Client: Which surface does this 72-residue minibinder cover? The target is the septum formation protein Maf from Gammaproteobacteria.

Target sequence: MLPLVLASTSPYRAQLLEKLGLPFETASPEVDERRHEHESPVELVRRLAEAKARAVRERFPAALIIGSDQVACVEEEILGKPGSEKKAIAQLLHMRGRRVTFHTGLCLFNSAEDRVLVSCEDYHVHFRELNKHQVRRYVKKEQPFDCAGSFKS

Starting binder: MSRVEITKKISLIWFLEQLRRLKSAGIDAESIFGLSPVDDDGDDYENLFSVEVEAEDAEKVEKIFDEALANQ

Predicted complex (target, then binder):
Amino acid sequence: MLPLVLASTSPYRAQLLEKLGLPFETASPEVDERRHEHESPVELVRRLAEAKARAVRERFPAALIIGSDQVACVEEEILGKPGSEKKAIAQLLHMRGRRVTFHTGLCLFNSAEDRVLVSCEDYHVHFRELNKHQVRRYVKKEQPFDCAGSFKS
Amino acid sequence: MSRVEITKKISLIWFLEQLRRLKSAGIDAESIFGLSPVDDDGDDYENLFSVEVEAEDAEKVEKIFDEALANQ
Repeated sequence: MLPLVLASTSPYRAQLLEKLGLPFETASPEVDERRHEHESPVELVRRLAEAKARAVRERFPAALIIGSDQVACVEEEILGKPGSEKKAIAQLLHMRGRRVTFHTGLCLFNSAEDRVLVSCEDYHVHFRELNKHQVRRYVKKEQPFDCAGSFKS
Repeated sequence: MSRVEITKKISLIWFLEQLRRLKSAGIDAESIFGLSPVDDDGDDYENLFSVEVEAEDAEKVEKIFDEALANQ
């Protein structure tokens, strides 16, 4: 039975995996997450999910390694990390009343056999009308400056 | 009114996992994000996630969400 490894530093992804009741290890993947020219959001998350799983291969040469990546989009625009309070407010106001699509890439990499399975799931979430006061108070409280889409994940 | 809204104060990644479970159960749900006051006398807001589903599915949806919260 191959050990299970989560190639992620996300405590939320680790918490989700723990609910399956299977023992696993975590490892930090270090990959270049830059989007390639002409790469669609789906292509990006699939590629990065696989890249993250493969990135820890030398540490786990005989394991089932899980990699994942997720982006949030409005239409075809990938929502980045705002980096500042003003940009976070602007981003949330840009998203109000619109449909935000989450693309989640998932990779299961068998490092012993050099075999991969990659998938992508999409979820659509409608953002309610949000007034400027609500957005400003939310951003001041949650400080979501490293959160893609400016809302706390 | 044949559709109902079920609202939870949970994280995004947890909410998306619940959407996966609803989809697997064949439940047609519209997903909604908004902001809710933290309390009545404060001026702070927090995440509010909800699903809009047919009333006949409401009990199944509540059970799915309750199982997730029990494991939180």

Consultant: It covers a strand around target His126, a neighboring patch formed by Phe102, Tyr123 and Phe151, and helices on either side, one bearing Tyr12 and Lys19, the other Arg137 and Tyr138. All structures and binding effects here are model predictions, not laboratory measurements. Each design is compared with its parent, the best design up to that point.

Client: Binder Leu16, in the first helix, rests against target Phe102 and Tyr123. What does Leu16→Lys do?

Consultant: The calculation disfavors it. The pose shifts, and the lysine leaves both rings to hydrogen-bond with the backbone of target Ser153. A charged tip probably suits this aromatic patch poorly.

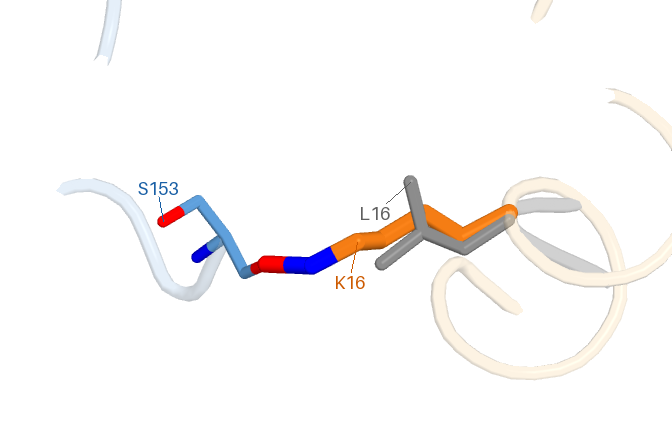
Leu16→Lys near target Ser153, with the old binder overlaid on the new pose, the old side chain gray, the new orange and target residues blue. Each close-up shows one of several predicted models, with close polar atoms joined by dashes; the text counts only contacts that most of the models share.

Client: What about Ser11→Gly, Leu12→Asn, Phe15→Val and Arg20→Leu together? Binder Leu12 nestles against target Phe102, Phe151 and Ser153, while Ser11, Phe15 and Arg20 only graze Ser153, Val125 and Tyr123, respectively.

Consultant: That design is strongly disfavored. Binder Gly11 and Asn12 have no steady contact, although Val15 reaches target Phe151 and Ser153. Losing the leucine's hydrophobic contact is a plausible cause, but the edits cannot be separated.

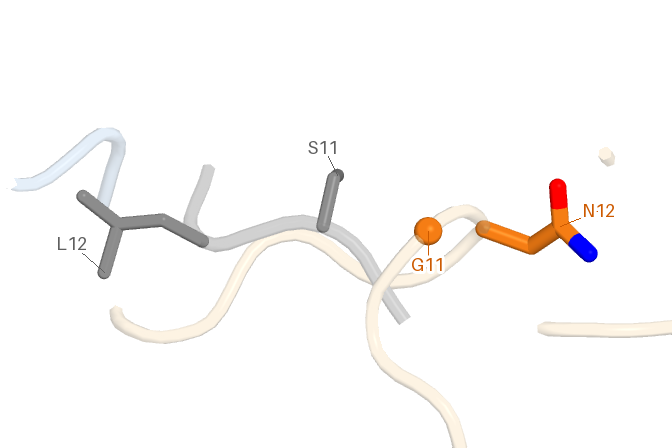
Leu12→Asn and Ser11→Gly, with the old binder overlaid on the new pose and no target residue close enough to draw.

Client: And Leu12→Ala with Phe33→Leu? Binder Phe33, in the second strand, lies against target Phe127 and Phe151 and makes backbone hydrogen bonds with His126 and Arg128.

Consultant: The calculation comes out heavily against the pair and cannot place the binder reliably, so no new contacts can be described. Shrinking both side chains may leave too little to cover target Phe151.

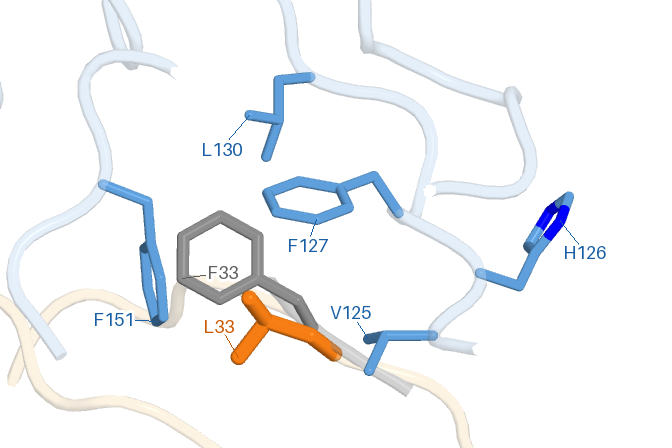
Phe33→Leu with target Val125, His126, Phe127, Leu130 and Phe151.

Client: Binder Ile13 touches target Tyr12 and Leu16. How does Ile13→Asn fare?

Consultant: It is favored and becomes the parent. Asn13 stays against target Tyr12 and gains hydrogen bonds to that residue and to Ser153, largely through its own backbone. Removing the bulky isoleucine may let this end of the helix settle closer.

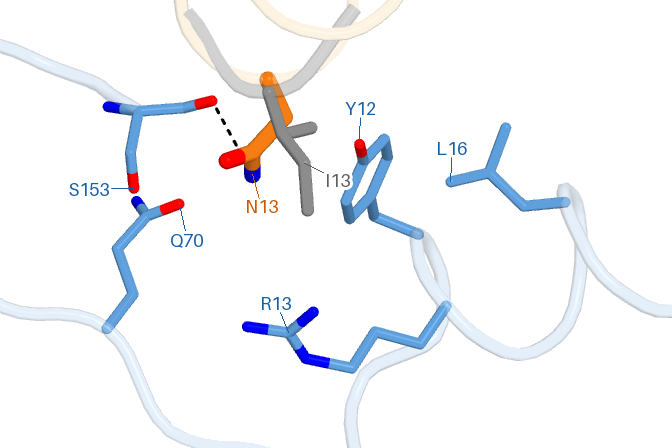
Ile13→Asn among target Tyr12, Arg13, Leu16, Gln70 and Ser153.

Client: Binder Leu19 leans on target Tyr123. What happens with Leu19→His?

Consultant: This edit is strongly disfavored. Histidine still meets the tyrosine, but binder Leu16 loses target Phe102, and binder Trp14 loses target Lys19. The more polar ring may seat the helix less well.

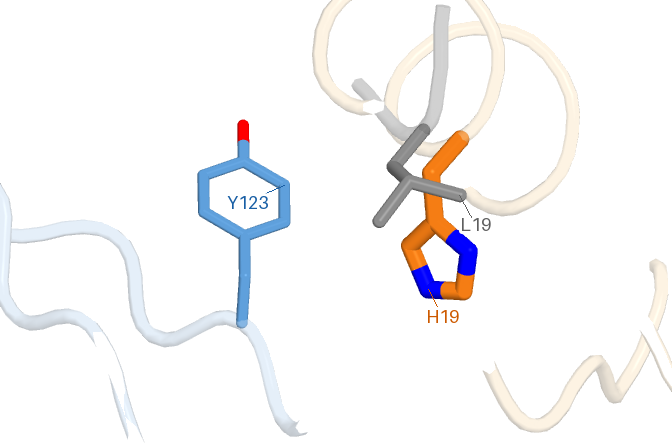
Leu19→His beside target Tyr123.

Client: Take Ile32→Tyr, Gly34→Asp, Tyr45→Met and Asn47→Gln. Binder Ile32 touches target Arg128, which Gly34 skims. Binder Tyr45 lies along target Gln134, Arg137 and Tyr138, and Asn47 hydrogen-bonds to Tyr138 and the Lys152 backbone.

Consultant: The calculation favors the set, and all four carry forward. Binder Tyr32 spans target His126 and Arg128, and Asp34 meets Arg128. Met45 keeps the tyrosine's partners, while Gln47 keeps the hydrogen bonds and also rests against Lys152. Broader coverage may outweigh the salt bridges lost at target Arg137, though no single edit can be credited.

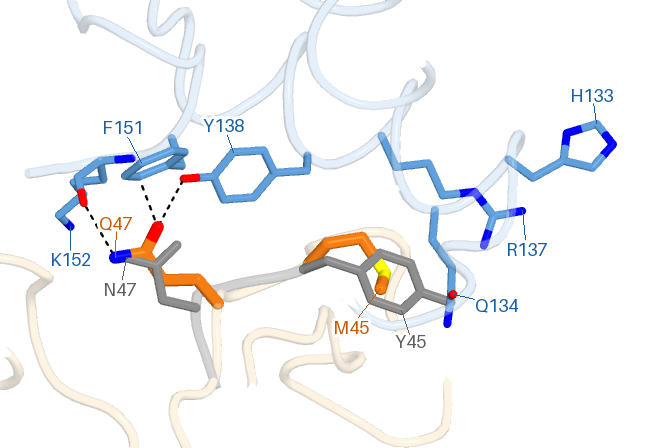
Tyr45→Met and Asn47→Gln with target His133, Gln134, Arg137, Tyr138, Phe151 and Lys152.

Client: With binder Asp34 now against target Arg128, what about Asp34→Asn?

Consultant: The calculation is indifferent, so the aspartate stays. Asparagine only brushes target Arg128, Glu129 and Leu130, suggesting that a negative charge here matters little.

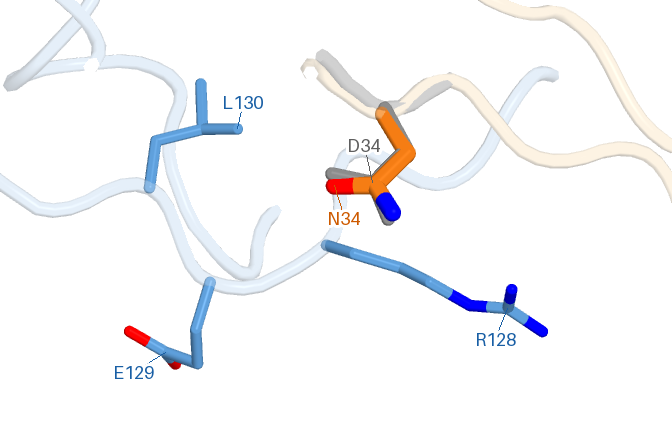
Asp34→Asn near target Arg128, Glu129 and Leu130.

Client: Suppose Asn13→Ala joins Phe33→Leu. Binder Asn13 bonds to target Tyr12 and Ser153, and Phe33 still contacts Phe127 and Phe151.

Consultant: The pair is neither favored nor disfavored, and is not kept. Ala13 holds target Tyr12 but loses Ser153, so those Ser153 bonds look dispensable. Leu33 preserves the backbone pairing and both aromatic partners. That casts suspicion on Leu12→Ala in the earlier pair, although the parent differed.

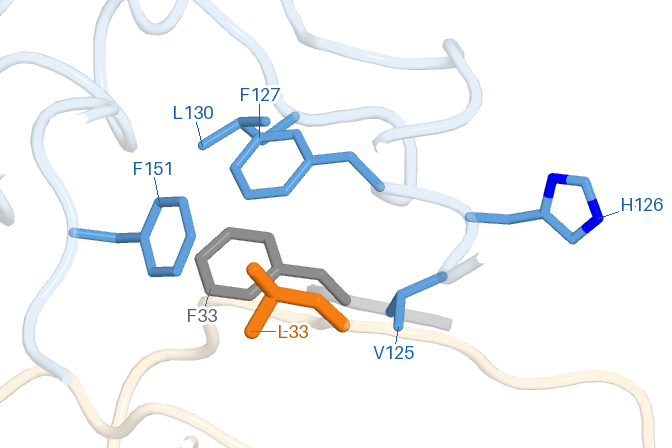
Phe33→Leu beside target Val125, His126, Phe127, Leu130 and Phe151.

Client: How about Leu12→Glu, Glu17→Trp, Ser31→Thr and Gln47→Met? Binder Leu12 sits on the target's phenylalanines, Glu17 touches target Leu16, Ser31 lies against Val125 and pairs with His126, and Gln47 bonds to Tyr138 and Lys152.

Consultant: These are disfavored by a wide margin. Trp17 and Thr31 keep the old contacts, with Thr31 adding a bond to the target His124 backbone. However, Glu12 puts a charge against target Phe102 and Phe151, and Met47 trades its hydrogen bonds for contact with Phe151. Either could be costly.

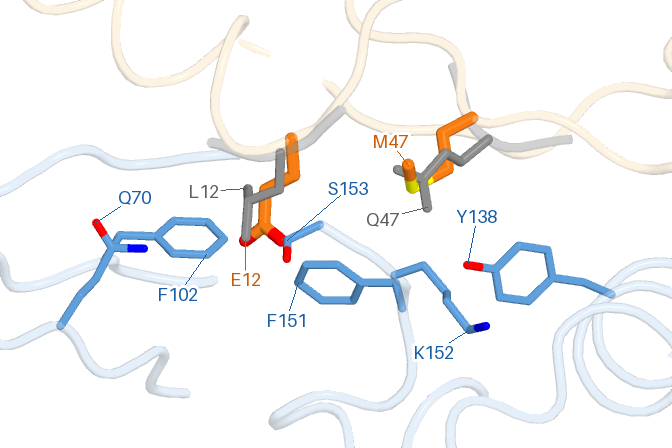
Leu12→Glu and Gln47→Met with target Gln70, Phe102, Tyr138, Phe151, Lys152 and Ser153.

Client: Binder Arg21 sits near target Lys19, another positive charge. What comes of Arg21→Gln?

Consultant: Predicted binding is essentially unchanged, and the parent stands. Glutamine has no steady target contact, so the repulsion it removes is probably weak.

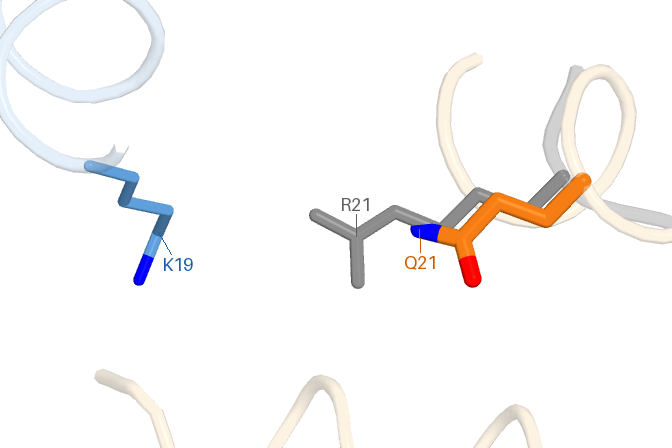
Arg21→Gln near target Lys19.

Client: And Leu12→Ile alone, where the binder meets target Phe102, Phe151 and Ser153?

Consultant: The calculation has no real preference, so leucine stays. Isoleucine keeps those partners and adds a backbone hydrogen bond with target Lys152. A hydrophobic side chain of this size seems sufficient, whichever way it branches.

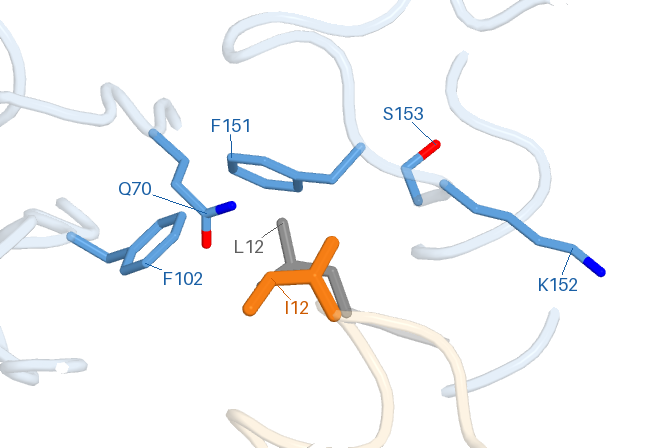
Leu12→Ile among target Gln70, Phe102, Phe151, Lys152 and Ser153.

Client: Binder Leu19 still touches target Tyr123. How does Leu19→His fare in the current parent?

Consultant: It is disfavored again, though less severely. Histidine keeps the tyrosine contact, while binder Trp14 loses target Gln15 and binder Asn71 loses target Lys19. Touching Tyr123 seems insufficient without leucine's shape or hydrophobicity.

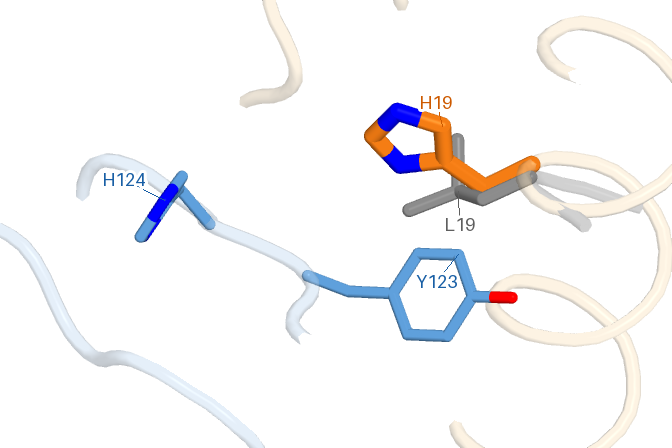
Leu19→His with target Tyr123 and His124.

Client: Binder Pro37 is in a loop, with no lasting target contact. What does Pro37→Ala do?

Consultant: It comes out about level and is dropped. Alanine makes no steady contact either, and the salt bridge to target Lys141 passes from binder Asp44 to Glu46. The loop apparently manages without proline's stiffness.

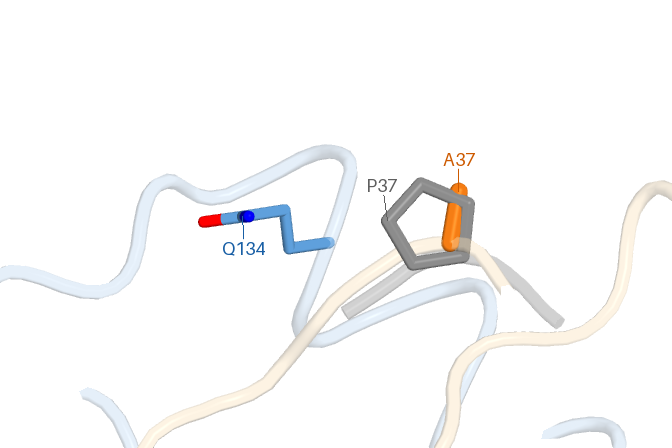
Pro37→Ala near target Gln134.

Client: Consider Asn13→Glu, Trp14→Tyr, Leu19→Phe and Leu35→Phe. Binder Asn13 bonds to target Tyr12 and Ser153, Trp14 covers Tyr12, Gln15 and Lys19, Leu19 meets Tyr123, and Leu35 touches Gln134, Val135 and Tyr138.

Consultant: The combination is disfavored. Binder Glu13 and Tyr14 hold only target Tyr12, Phe19 stays on Tyr123, and Phe35 adds Leu130. Thinner coverage of the target's Tyr12 helix may contribute, as may a ring at binder position 19.

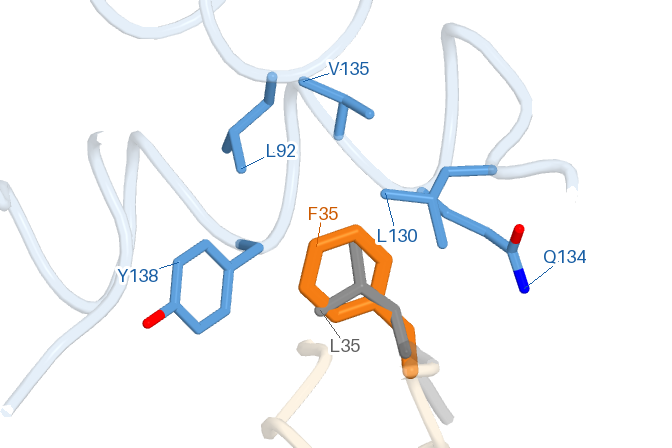
Leu35→Phe with target Leu92, Leu130, Gln134, Val135 and Tyr138.

Client: What about Ser11→Lys with Lys23→Arg? Binder Ser11 just reaches target Ser153, and Lys23 forms a salt bridge with Glu121.

Consultant: The calculation favors this design, making it the parent. Lys11 rests against target Ser153. Arg23 gives up the salt bridge, hydrogen-bonds to the target Asp122 backbone and lies against Tyr123, as suits its flat guanidinium group. Extra contact at both ends of the binder helix may explain the gain, but neither edit is isolated.

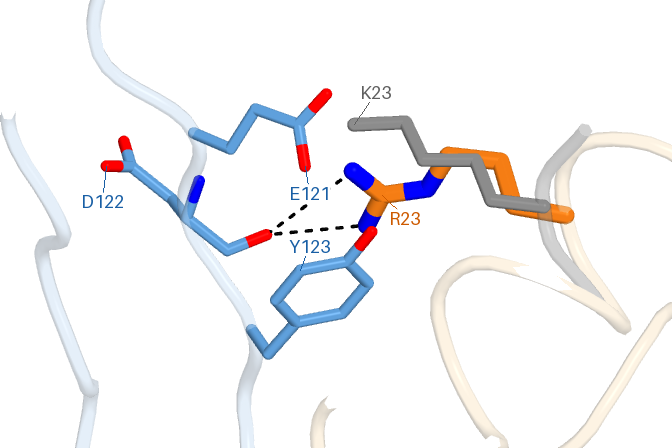
Lys23→Arg with target Glu121, Asp122 and Tyr123.

Client: Binder Glu52, in the third strand, has no steady partner on the target. And Glu52→Ile?

Consultant: The calculation is neutral, and glutamate remains. Isoleucine merely grazes target Arg128, probably too lightly to matter.

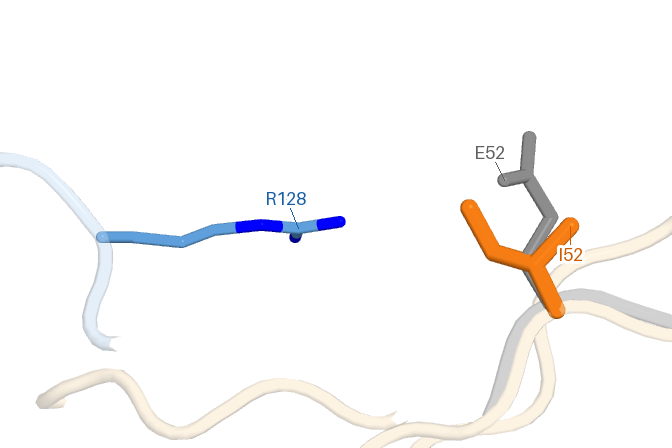
Glu52→Ile near target Arg128.

Client: How do Glu17→Asn and Leu35→Met fare? Binder Glu17 touches target Leu16, while Leu35 fits against Leu130, Gln134, Val135 and Tyr138.

Consultant: They roughly tie with the parent and are not adopted. Asn17 makes only glancing contact. Met35 keeps target Leu130, Tyr138 and a backbone bond to Gln134, and reaches Leu92 in place of Val135. This recess seems to accept another sizeable hydrophobic side chain.

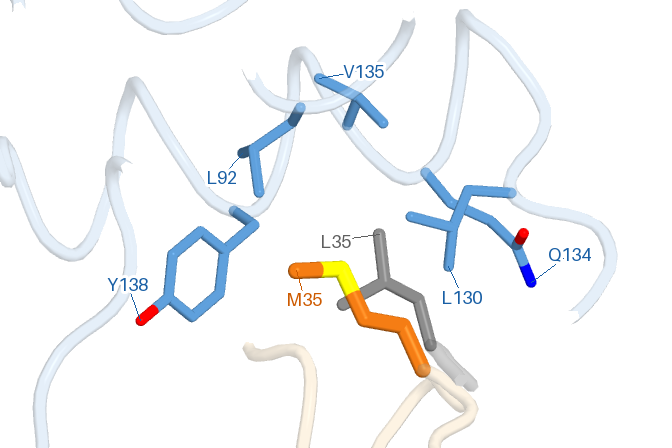
Leu35→Met among target Leu92, Leu130, Gln134, Val135 and Tyr138.

Client: What of Leu12→Asp, Tyr32→Gly, Leu35→Ala and Gln47→Leu? Binder Leu12 covers the target's phenylalanines, Tyr32 spans His126 and Arg128, Leu35 fills that recess, and Gln47 bonds to Tyr138 and Lys152.

Consultant: The calculation strongly disfavors them. Binder Asp12, Gly32 and Ala35 are scarcely in contact, and Leu47 touches target Tyr138 without the hydrogen bonds. Weakening several parts of the interface at once probably explains it, with each edit's share unknown.

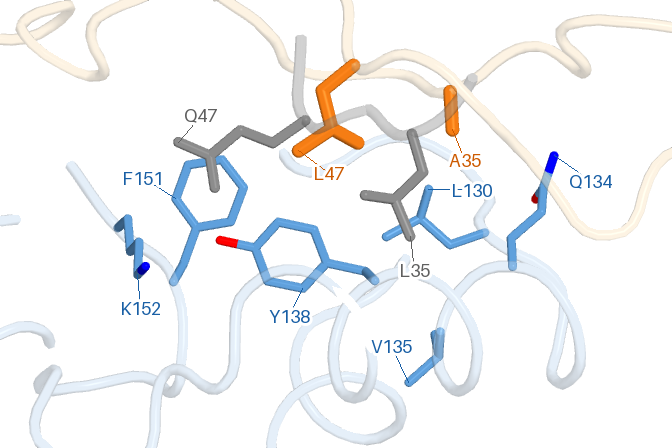
Leu35→Ala and Gln47→Leu with target Leu130, Gln134, Val135, Tyr138, Phe151 and Lys152.

Client: Which design is best overall?

Consultant: The one combining Ser11→Lys, Ile13→Asn, Lys23→Arg, Ile32→Tyr, Gly34→Asp, Tyr45→Met and Asn47→Gln. The calculation strongly favors it over the start and models its interface with confidence.

Its sequence is MSRVEITKKIKLNWFLEQLRRLRSAGIDAESYFDLSPVDDDGDDMEQLFSVEVEAEDAEKVEKIFDEALANQ

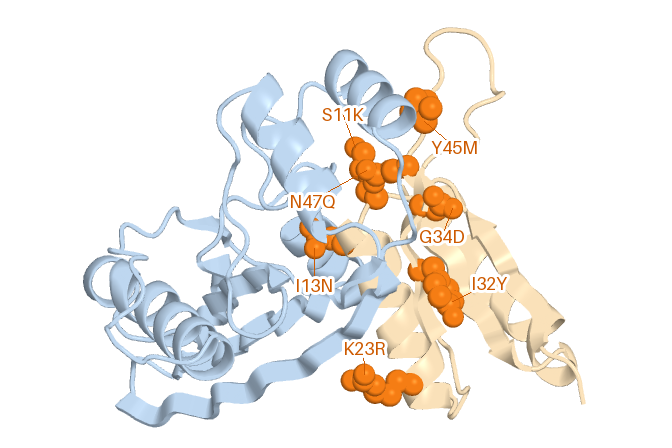
The final complex, with the target pale blue, the binder pale orange and side chains that differ from the start as orange spheres.

Client: So what does this target want from a binder?

Consultant: The predictions favor a hydrophobic helix face against target Phe102, Tyr123 and Phe151: leucine or isoleucine at binder position 12, and leucine at 16 and 19. Beside it, binder positions 31 and 33 pair through their backbones with target His126 and Arg128. Position 33 accepts phenylalanine or leucine, and 35 leucine or methionine, the latter alternatives each seen alongside another edit.

Around that core, they favor asparagine over isoleucine at binder position 13, with alanine apparently tolerated. Tyr32, Met45 and a hydrogen-bonding Gln47 are supported only as part of a group, as are Lys11 and Arg23. Binder positions 21, 34, 37 and 52 look permissive.

The predictions argue against lysine at binder position 16 and histidine at 19. Small, polar or charged residues at 12 and nonpolar ones at 47 also look risky, though they appear only in combination with other edits.